The target is a DUF1684 domain-containing protein from Prauserella, possibly a single domain of it. Its binding site joins a helix near the N-terminus, small and hydrophobic residues on strands, and several arginines.

Target sequence: MTTTTTIDSAFAGEWTGWHEARERELRDDYGWLSLTGLYWLDERARTFEGIPGAWSATPRAARVTAAGDEGLVVEDRLLDGTTQLSVREAGSALFATAGDLRLELLRRDGRYGLRVRDPRSPARRAFSGVPVFGPDPAWVVGARFVLYSPPHVVPAATAQPGLRRRQEIVGELRFDHEGTEYSLAATAGRGSALTVSFSDATSGSGTAAWRTLSVPRPRASRAVLDFNRAQNPPSAFTPYATCTRPPGGNVLPFAVEAGERAPR

Starting design, an 85-residue minibinder: MEYTREEVERIIDEVEELTDEKLDKLSDILIEEAKNDSDRKLVRIAYIFEVYGKEVFVEIFLRYAEEDGFNLEKFERAVEKVKKL

Modelled complex:
Amino acid sequence: MTTTTTIDSAFAGEWTGWHEARERELRDDYGWLSLTGLYWLDERARTFEGIPGAWSATPRAARVTAAGDEGLVVEDRLLDGTTQLSVREAGSALFATAGDLRLELLRRDGRYGLRVRDPRSPARRAFSGVPVFGPDPAWVVGARFVLYSPPHVVPAATAQPGLRRRQEIVGELRFDHEGTEYSLAATAGRGSALTVSFSDATSGSGTAAWRTLSVPRPRASRAVLDFNRAQNPPSAFTPYATCTRPPGGNVLPFAVEAGERAPR
Amino acid sequence: MEYTREEVERIIDEVEELTDEKLDKLSDILIEEAKNDSDRKLVRIAYIFEVYGKEVFVEIFLRYAEEDGFNLEKFERAVEKVKKL
Repeated sequence: MTTTTTIDSAFAGEWTGWHEARERELRDDYGWLSLTGLYWLDERARTFEGIPGAWSATPRAARVTAAGDEGLVVEDRLLDGTTQLSVREAGSALFATAGDLRLELLRRDGRYGLRVRDPRSPARRAFSGVPVFGPDPAWVVGARFVLYSPPHVVPAATAQPGLRRRQEIVGELRFDHEGTEYSLAATAGRGSALTVSFSDATSGSGTAAWRTLSVPRPRASRAVLDFNRAQNPPSAFTPYATCTRPPGGNVLPFAVEAGERAPR
Repeated sequence: MEYTREEVERIIDEVEELTDEKLDKLSDILIEEAKNDSDRKLVRIAYIFEVYGKEVFVEIFLRYAEEDGFNLEKFERAVEKVKKL
């Protein structure tokens, strides 16, 4: 006898553990929901409401000037004067604090940005969890990984209008869905894992404009796409994210009714 | 061909006694020896183990063993192979 309406209890338990950890990460005091501002810097020094210091940048470095009584702590030292800071292209660093604020320097398309994290963010206070599809073992899909040597470097749009980035495609994941083979381009993820960003038939109609998977390190050419763990990109939660959009071919023509649904 | 609940539970007992290393090998065998669409459930169980671990592997095996097209004989032979390792 096969039950068609009941999710297996151990499977649901492991997936729920993943989902709860995901929601804890999103609720972090200084996570994606804590973002309250993103300011692109140029050579003209500027001040920003609620943020100490006068901020400017050239292509080479960002600069900040503050008096000691403004309370800006840069790399564990109270700033009284001027300092320079840099990060590599596409990089970011949490380099400074001011009271409960965490200040992040990022570099995108040759420009320096100041991004502000505040645990009192309205978005964080309003967060009530992420809607999800019910987990289904059928959405654990085997794939074959094809390594690109060297990686393919392609231009990519981002969540910020007018901001472009470069993506390194390290390979592709090929899998079958209902008798048809599909392919998704992959980028390097955390550690040895891969990241896959994709849209599908649910995108923009119940799910975010795109979603991402973290794919465990392939065993030779063998990989697993667990669509039950598809996540909303940071840009689904905040207007201050700079995440890249999916590679152009990463569009699935069928509905992936698994993983996270659009945030409320 | 249907199996009795007792027969399926006996197979599960054997799988539950396997070390994680032998379960990993079992997964490799199921994937490598899959030859047709009827082997698809065996392959899915192996992929589920890679993500969700032994307890989920066993649970999904029990469900699939009750469904048409599950290849218990091929699964049993794979278990026999890993027990000898």

Every structure and binding effect described here is a computational prediction, with nothing measured.

The binder's second helix faces target R219 and R222. Its third lies across the target's strands at V140, G142 and V224, and its fourth meets the target around A10 and F11. Each mutant is compared with the template, the best design so far, which is initially the starting design.

With R44→K and Y47→K, the first mutant ranks far worse. In the template, binder R44 hydrogen-bonds to the backbone of target P137 and A138, while binder Y47 rests on target G142, R222 and V224. The mutant has no reliable pose. Lysine offers neither arginine's branched hydrogen-bonding group nor tyrosine's flat ring, so either loss could matter.

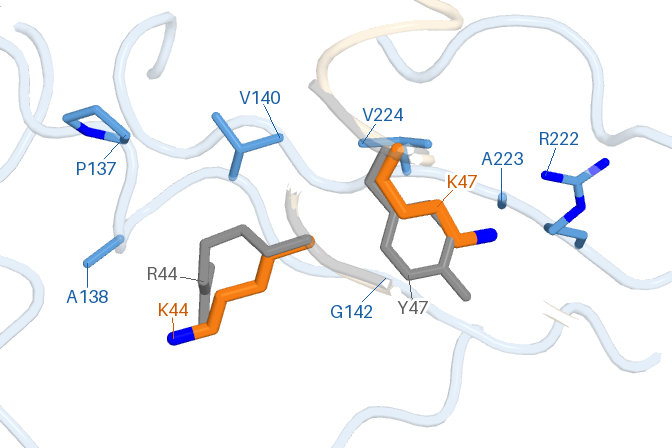
Y47→K and R44→K overlaid on the template's pose near target A138, G142 and V224, with old side chains gray, new ones orange and target residues blue. Only one of the repeated predictions is pictured each time, with dashes for its possible hydrogen bonds; the discussion ignores those that don't recur across predictions.

Pairing R44→K with E59→K also ranks far worse. Binder E59 hydrogen-bonds to target S9 and the backbone from S9 to F11, though it lies near the like-charged target D8. Lysine might ease that repulsion but cannot accept hydrogen bonds. The binder cannot be placed with confidence, and the two changes share the suspicion.

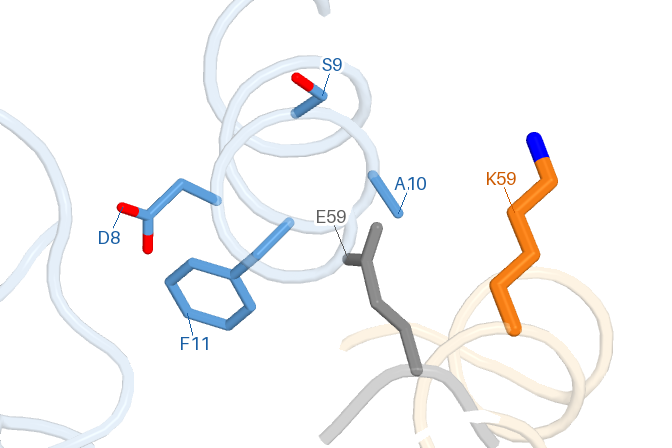
E59→K beside target D8, S9, A10 and F11.

The mutant carrying I12→V and I31→E ranks worse. Binder position 12 has no lasting target contact either way. Position 31 trades packing against target R222 for a salt bridge to it, while binder Y52 loses target W15 and binder I60 loses target P137. The new charge pair apparently does not make up for what is disturbed.

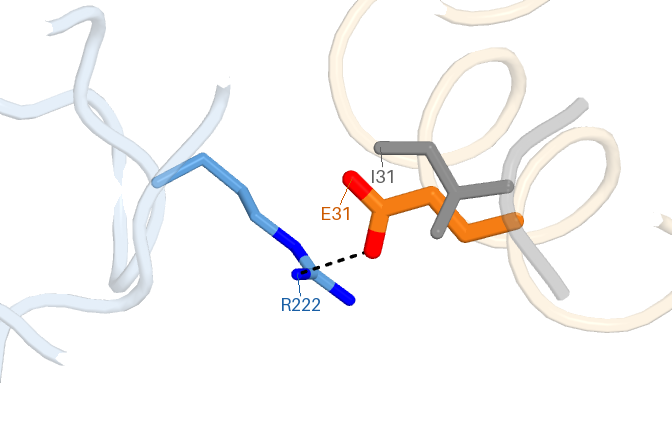
I31→E near target R222, with the old binder overlaid on the new pose.

E55→D with E66→I leaves the ranking about the same. Binder E55 lies against target A10, which the shorter aspartate only grazes, and binder position 66 stays off the interface. That packing at position 55 seems to contribute little.

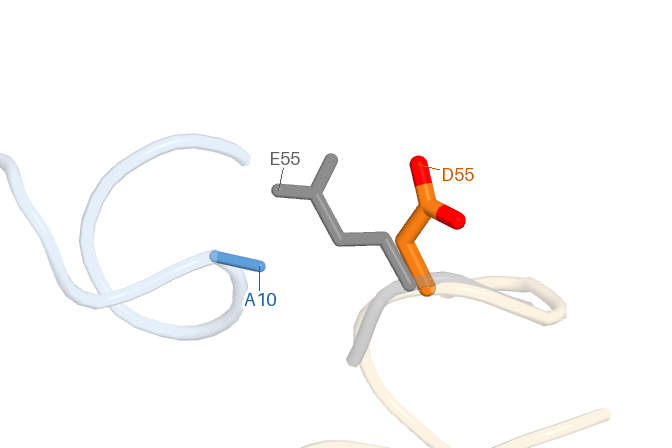
E55→D beside target A10.

On its own, V56→Y ranks far worse. Binder V56 nestles against target A10, F11 and E14, whereas the mutant yields no dependable complex. The likely reason is size: a space that suits valine against the target's helix may have no room for a ring.

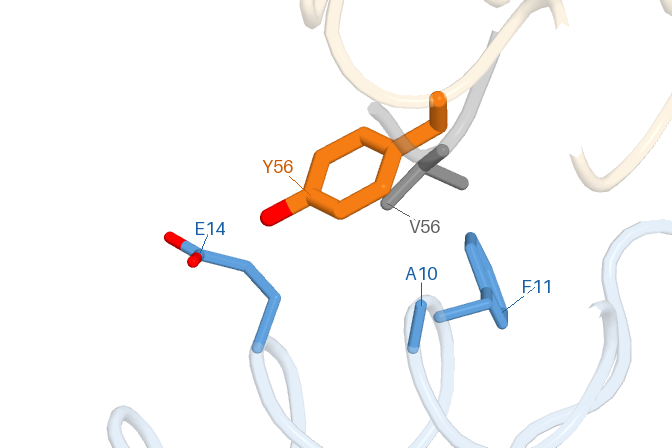
V56→Y against target A10, F11 and E14.

Combining E66→V and E67→T makes no real difference to the ranking. Neither binder position, at the end of the fourth helix and in the following loop, holds a steady target contact before or after. Binder Y52 loses its touch on target W15, apparently at little cost.

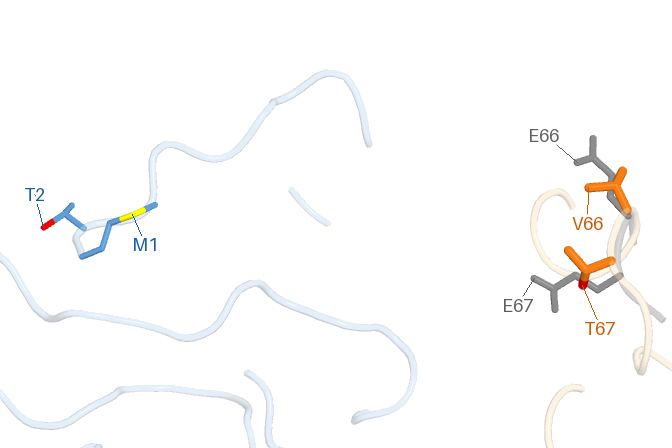
E66→V and E67→T, shown with target M1 and T2.

The mutant with E9→K and E55→K ranks better and becomes the template. Binder position 9, in the first helix, stays clear of the target, and K55 lies on target A10 as the glutamate did. Binder E59 loses a hydrogen bond to the backbone of target F11. These contacts do not explain the gain. Less negative charge may suit target D8 and E14, but neither change is tested alone.

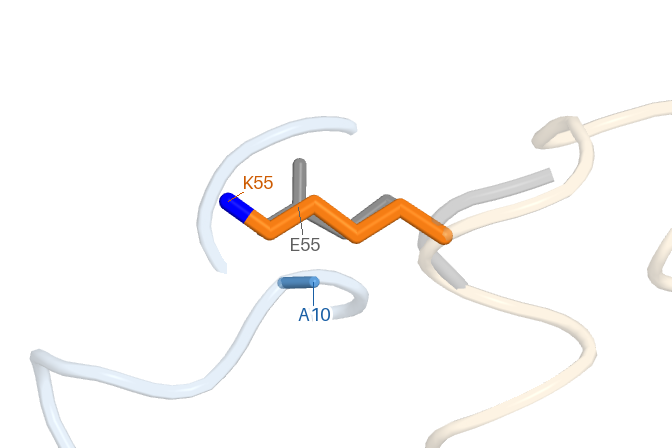
E55→K beside target A10.

R44→S together with E59→W ranks far worse. In this template, binder R44 leans on target A138, and binder E59 packs against target S9 and A10 and hydrogen-bonds to the A10 backbone. No trustworthy pose remains. Serine may be too short, and tryptophan is bulky and lacks glutamate's accepting oxygens.

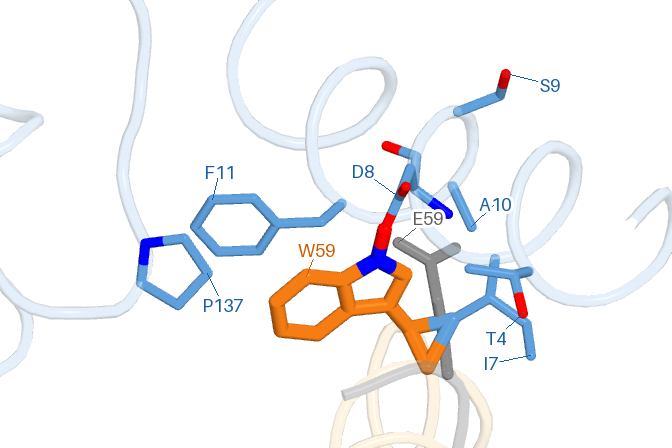
E59→W near target D8, S9, A10, F11 and P137.

With D28→N and Y52→F, the design ranks far worse. Binder position 28 exchanges salt bridges with target R219 and R222 for a hydrogen bond to R222. Binder F52 keeps target F11 and E14, but loses the tyrosine's hydrogen bond to D226 and its packing on W15, D226 and R229. New salt bridges from binder D24 and E50 do not rescue it. The charge, the hydroxyl or both probably matter.

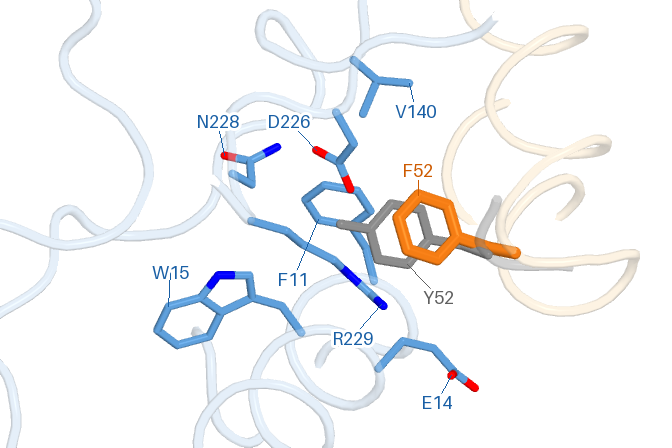
Y52→F among target F11, E14, W15, D226 and R229.

L18→F plus E50→M ranks better, and both changes enter the template. Binder position 18 is in a loop with no steady target contact. Position 50 gives up a salt bridge to target R219 and instead packs against target V224. Methionine's flexible, nonpolar chain plausibly suits this strand surface, although an indirect contribution from F18 cannot be excluded.

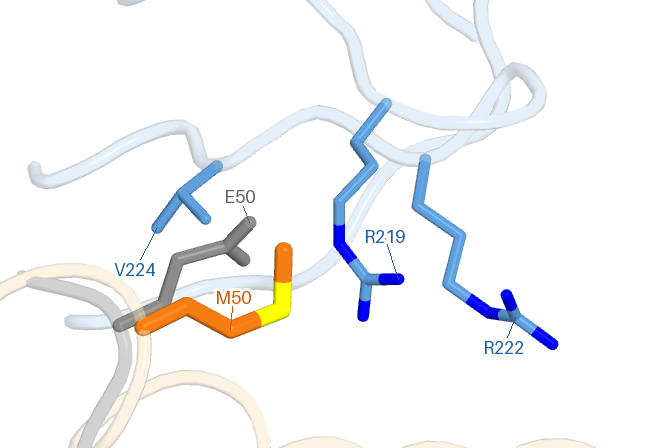
E50→M near target R219, R222 and V224.

Tried alone on this template, I31→E ranks far worse. The glutamate again forms a salt bridge with target R222, but binder D28 loses its bridge to R219, binder E32 loses its bridge to R222, and binder M50 leaves target V224. Binder D20 and D24 pick up contacts with the arginines, without making good the loss. Isoleucine probably supports the nonpolar part of R222, where another acid competes with its neighbours.

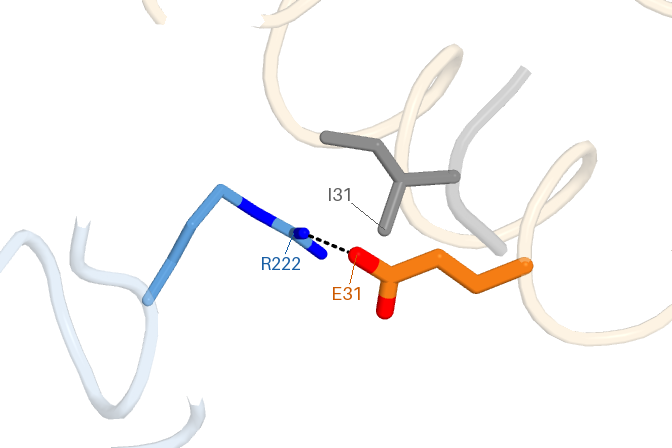
I31→E beside target R222.

The pair I31→F and R44→Y ranks far worse. Binder I31 and R44 had rested on target R222 and A138 respectively, and the mutant has no convincing placement. Either rigid ring might crowd the interface, but their effects cannot be separated.

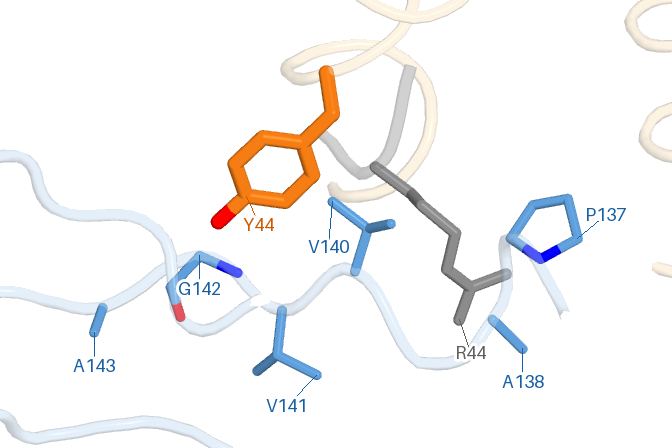
R44→Y overlaid on the template's pose near target P137, A138 and V140.

The single change V51→A ranks better and is carried forward. Binder A51 still touches target V224, while binder Y47 shifts its packing from target R222 to A223. A smaller side chain may let the third helix settle more comfortably onto the strands.

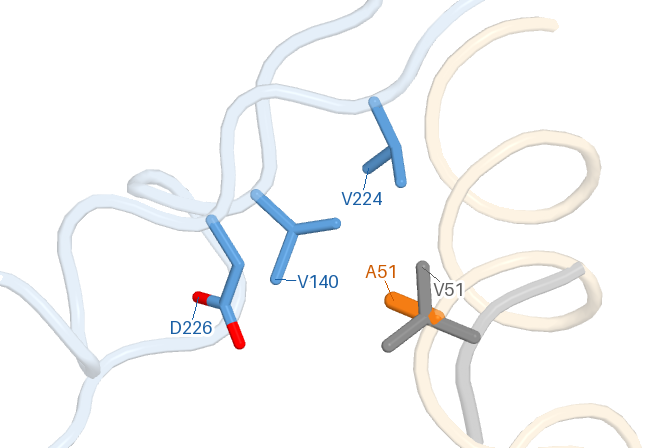
V51→A near target V140, V224 and D226.

E14→K with S27→I ranks about level with the template, which stays as it is. Binder position 14 remains off the interface. Binder S27 only brushed target R219, whereas I27 packs against target R222. Meanwhile, binder F18 and D20 engage R219 as binder D24 and D28 lose it, so the contacts seem to be exchanged without net benefit.

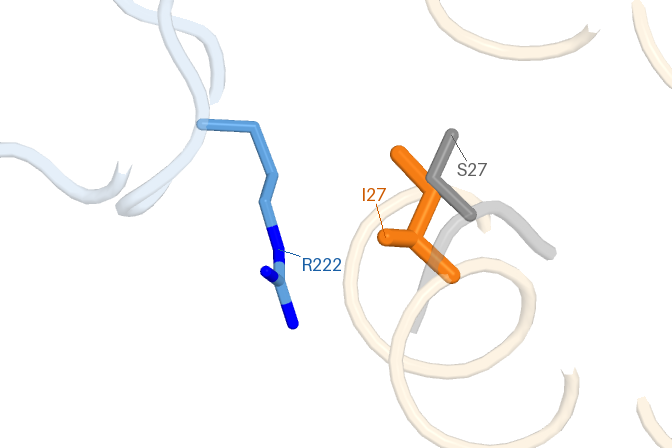
S27→I near target R222, with the old binder overlaid on the new pose.

A mutant combining D24→E and Y47→K ranks far worse. In the template, binder D24 forms a salt bridge with target R219, and binder Y47 covers target G142, A223 and V224. The mutant's pose is too uncertain to read. Since glutamate preserves the charge, replacing the ring with lysine is the likelier cause, though this is unproven.

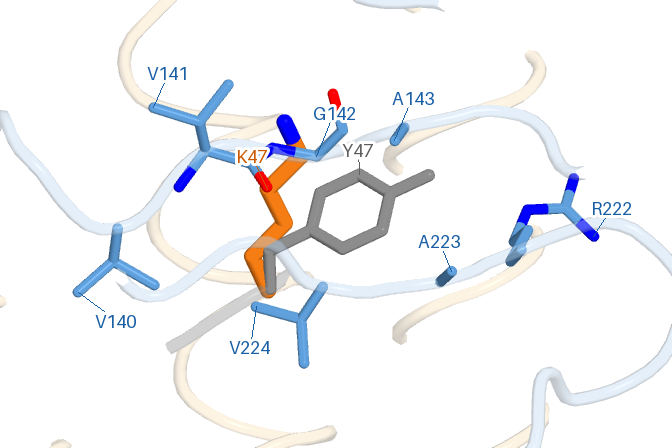
Y47→K overlaid on the template's pose near target G142, A223 and V224.

Reverting two positions, K9→E and A51→V, ranks worse. Binder position 9 still makes no steady contact, and V51 touches target V224 as alanine did. Binder E59 gains a hydrogen bond to the backbone of target S9 but also approaches the like-charged target D8. The result fits the earlier preference for alanine, though the charge reversal may contribute.

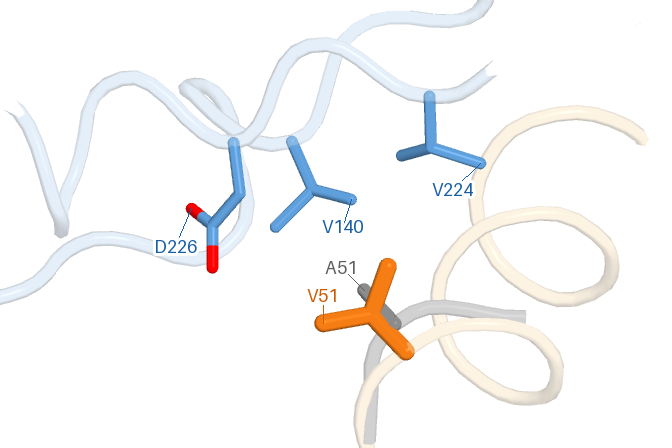
A51→V near target V140, V224 and D226.

Y47→L, made alone, ranks far worse. Binder Y47 spans target G142, A223 and V224, whereas leucine lies on V140, V141 and G142, and binder K55 loses target A10. Being hydrophobic is evidently not enough. Glycine leaves the strand surface open, and a broad, flat ring probably covers it in a way that neither leucine nor lysine can.

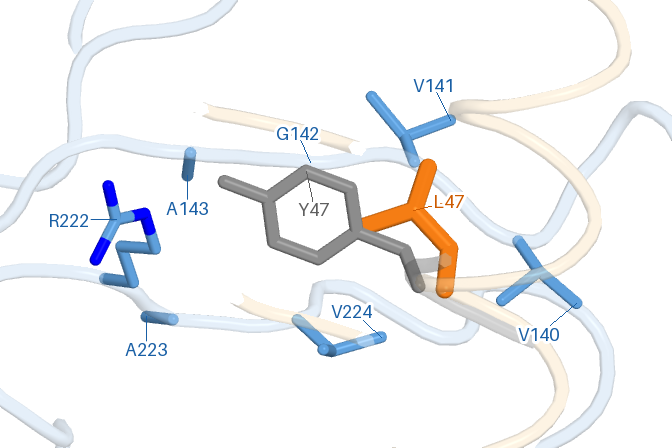
Y47→L over target V140, V141, G142, A223 and V224.

The best design overall is the template carrying E9→K, L18→F, E50→M, V51→A and E55→K. It ranks far better than the start, and its interface is predicted with confidence.

Final design: MEYTREEVKRIIDEVEEFTDEKLDKLSDILIEEAKNDSDRKLVRIAYIFMAYGKKVFVEIFLRYAEEDGFNLEKFERAVEKVKKL

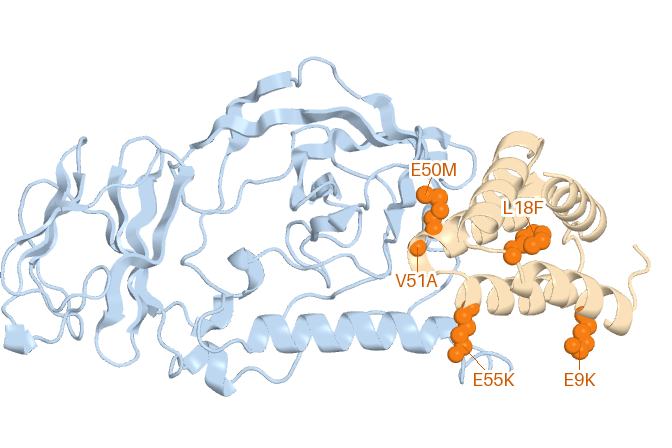
The whole final complex, with the target pale blue, the binder pale orange and side chains that differ from the start as orange spheres.

For this target, the predictions favor a close fit over the strands and against the helix. The clearest preferences, each supported by a single change, are tyrosine at binder position 47 over target G142, A223 and V224, a small alanine at 51 against target V224, a compact valine at 56 against target A10 and F11, and isoleucine at 31 against target R222. Binder I48 and I60 add hydrophobic contacts with target V140 and P137, but are untested.

Paired changes give more tentative support to binder Y52, whose hydroxyl reaches target D226, and to binder D28, which pairs with target R219 and R222 alongside the acids at 24 and 32. The same caution applies to keeping binder R44 by target A138 and binder E59 by target S9 to F11, and to choosing lysines at 9 and 55, phenylalanine at 18 and methionine at 50, which lies on target R222 in the final model.

The predictions argue against extra bulk at binder positions 51 and 56, losing the ring at 47, and putting an acid at 31 simply because a target arginine is nearby. On this surface, a new salt bridge can be predicted to cost more than it brings when it replaces well-fitted packing.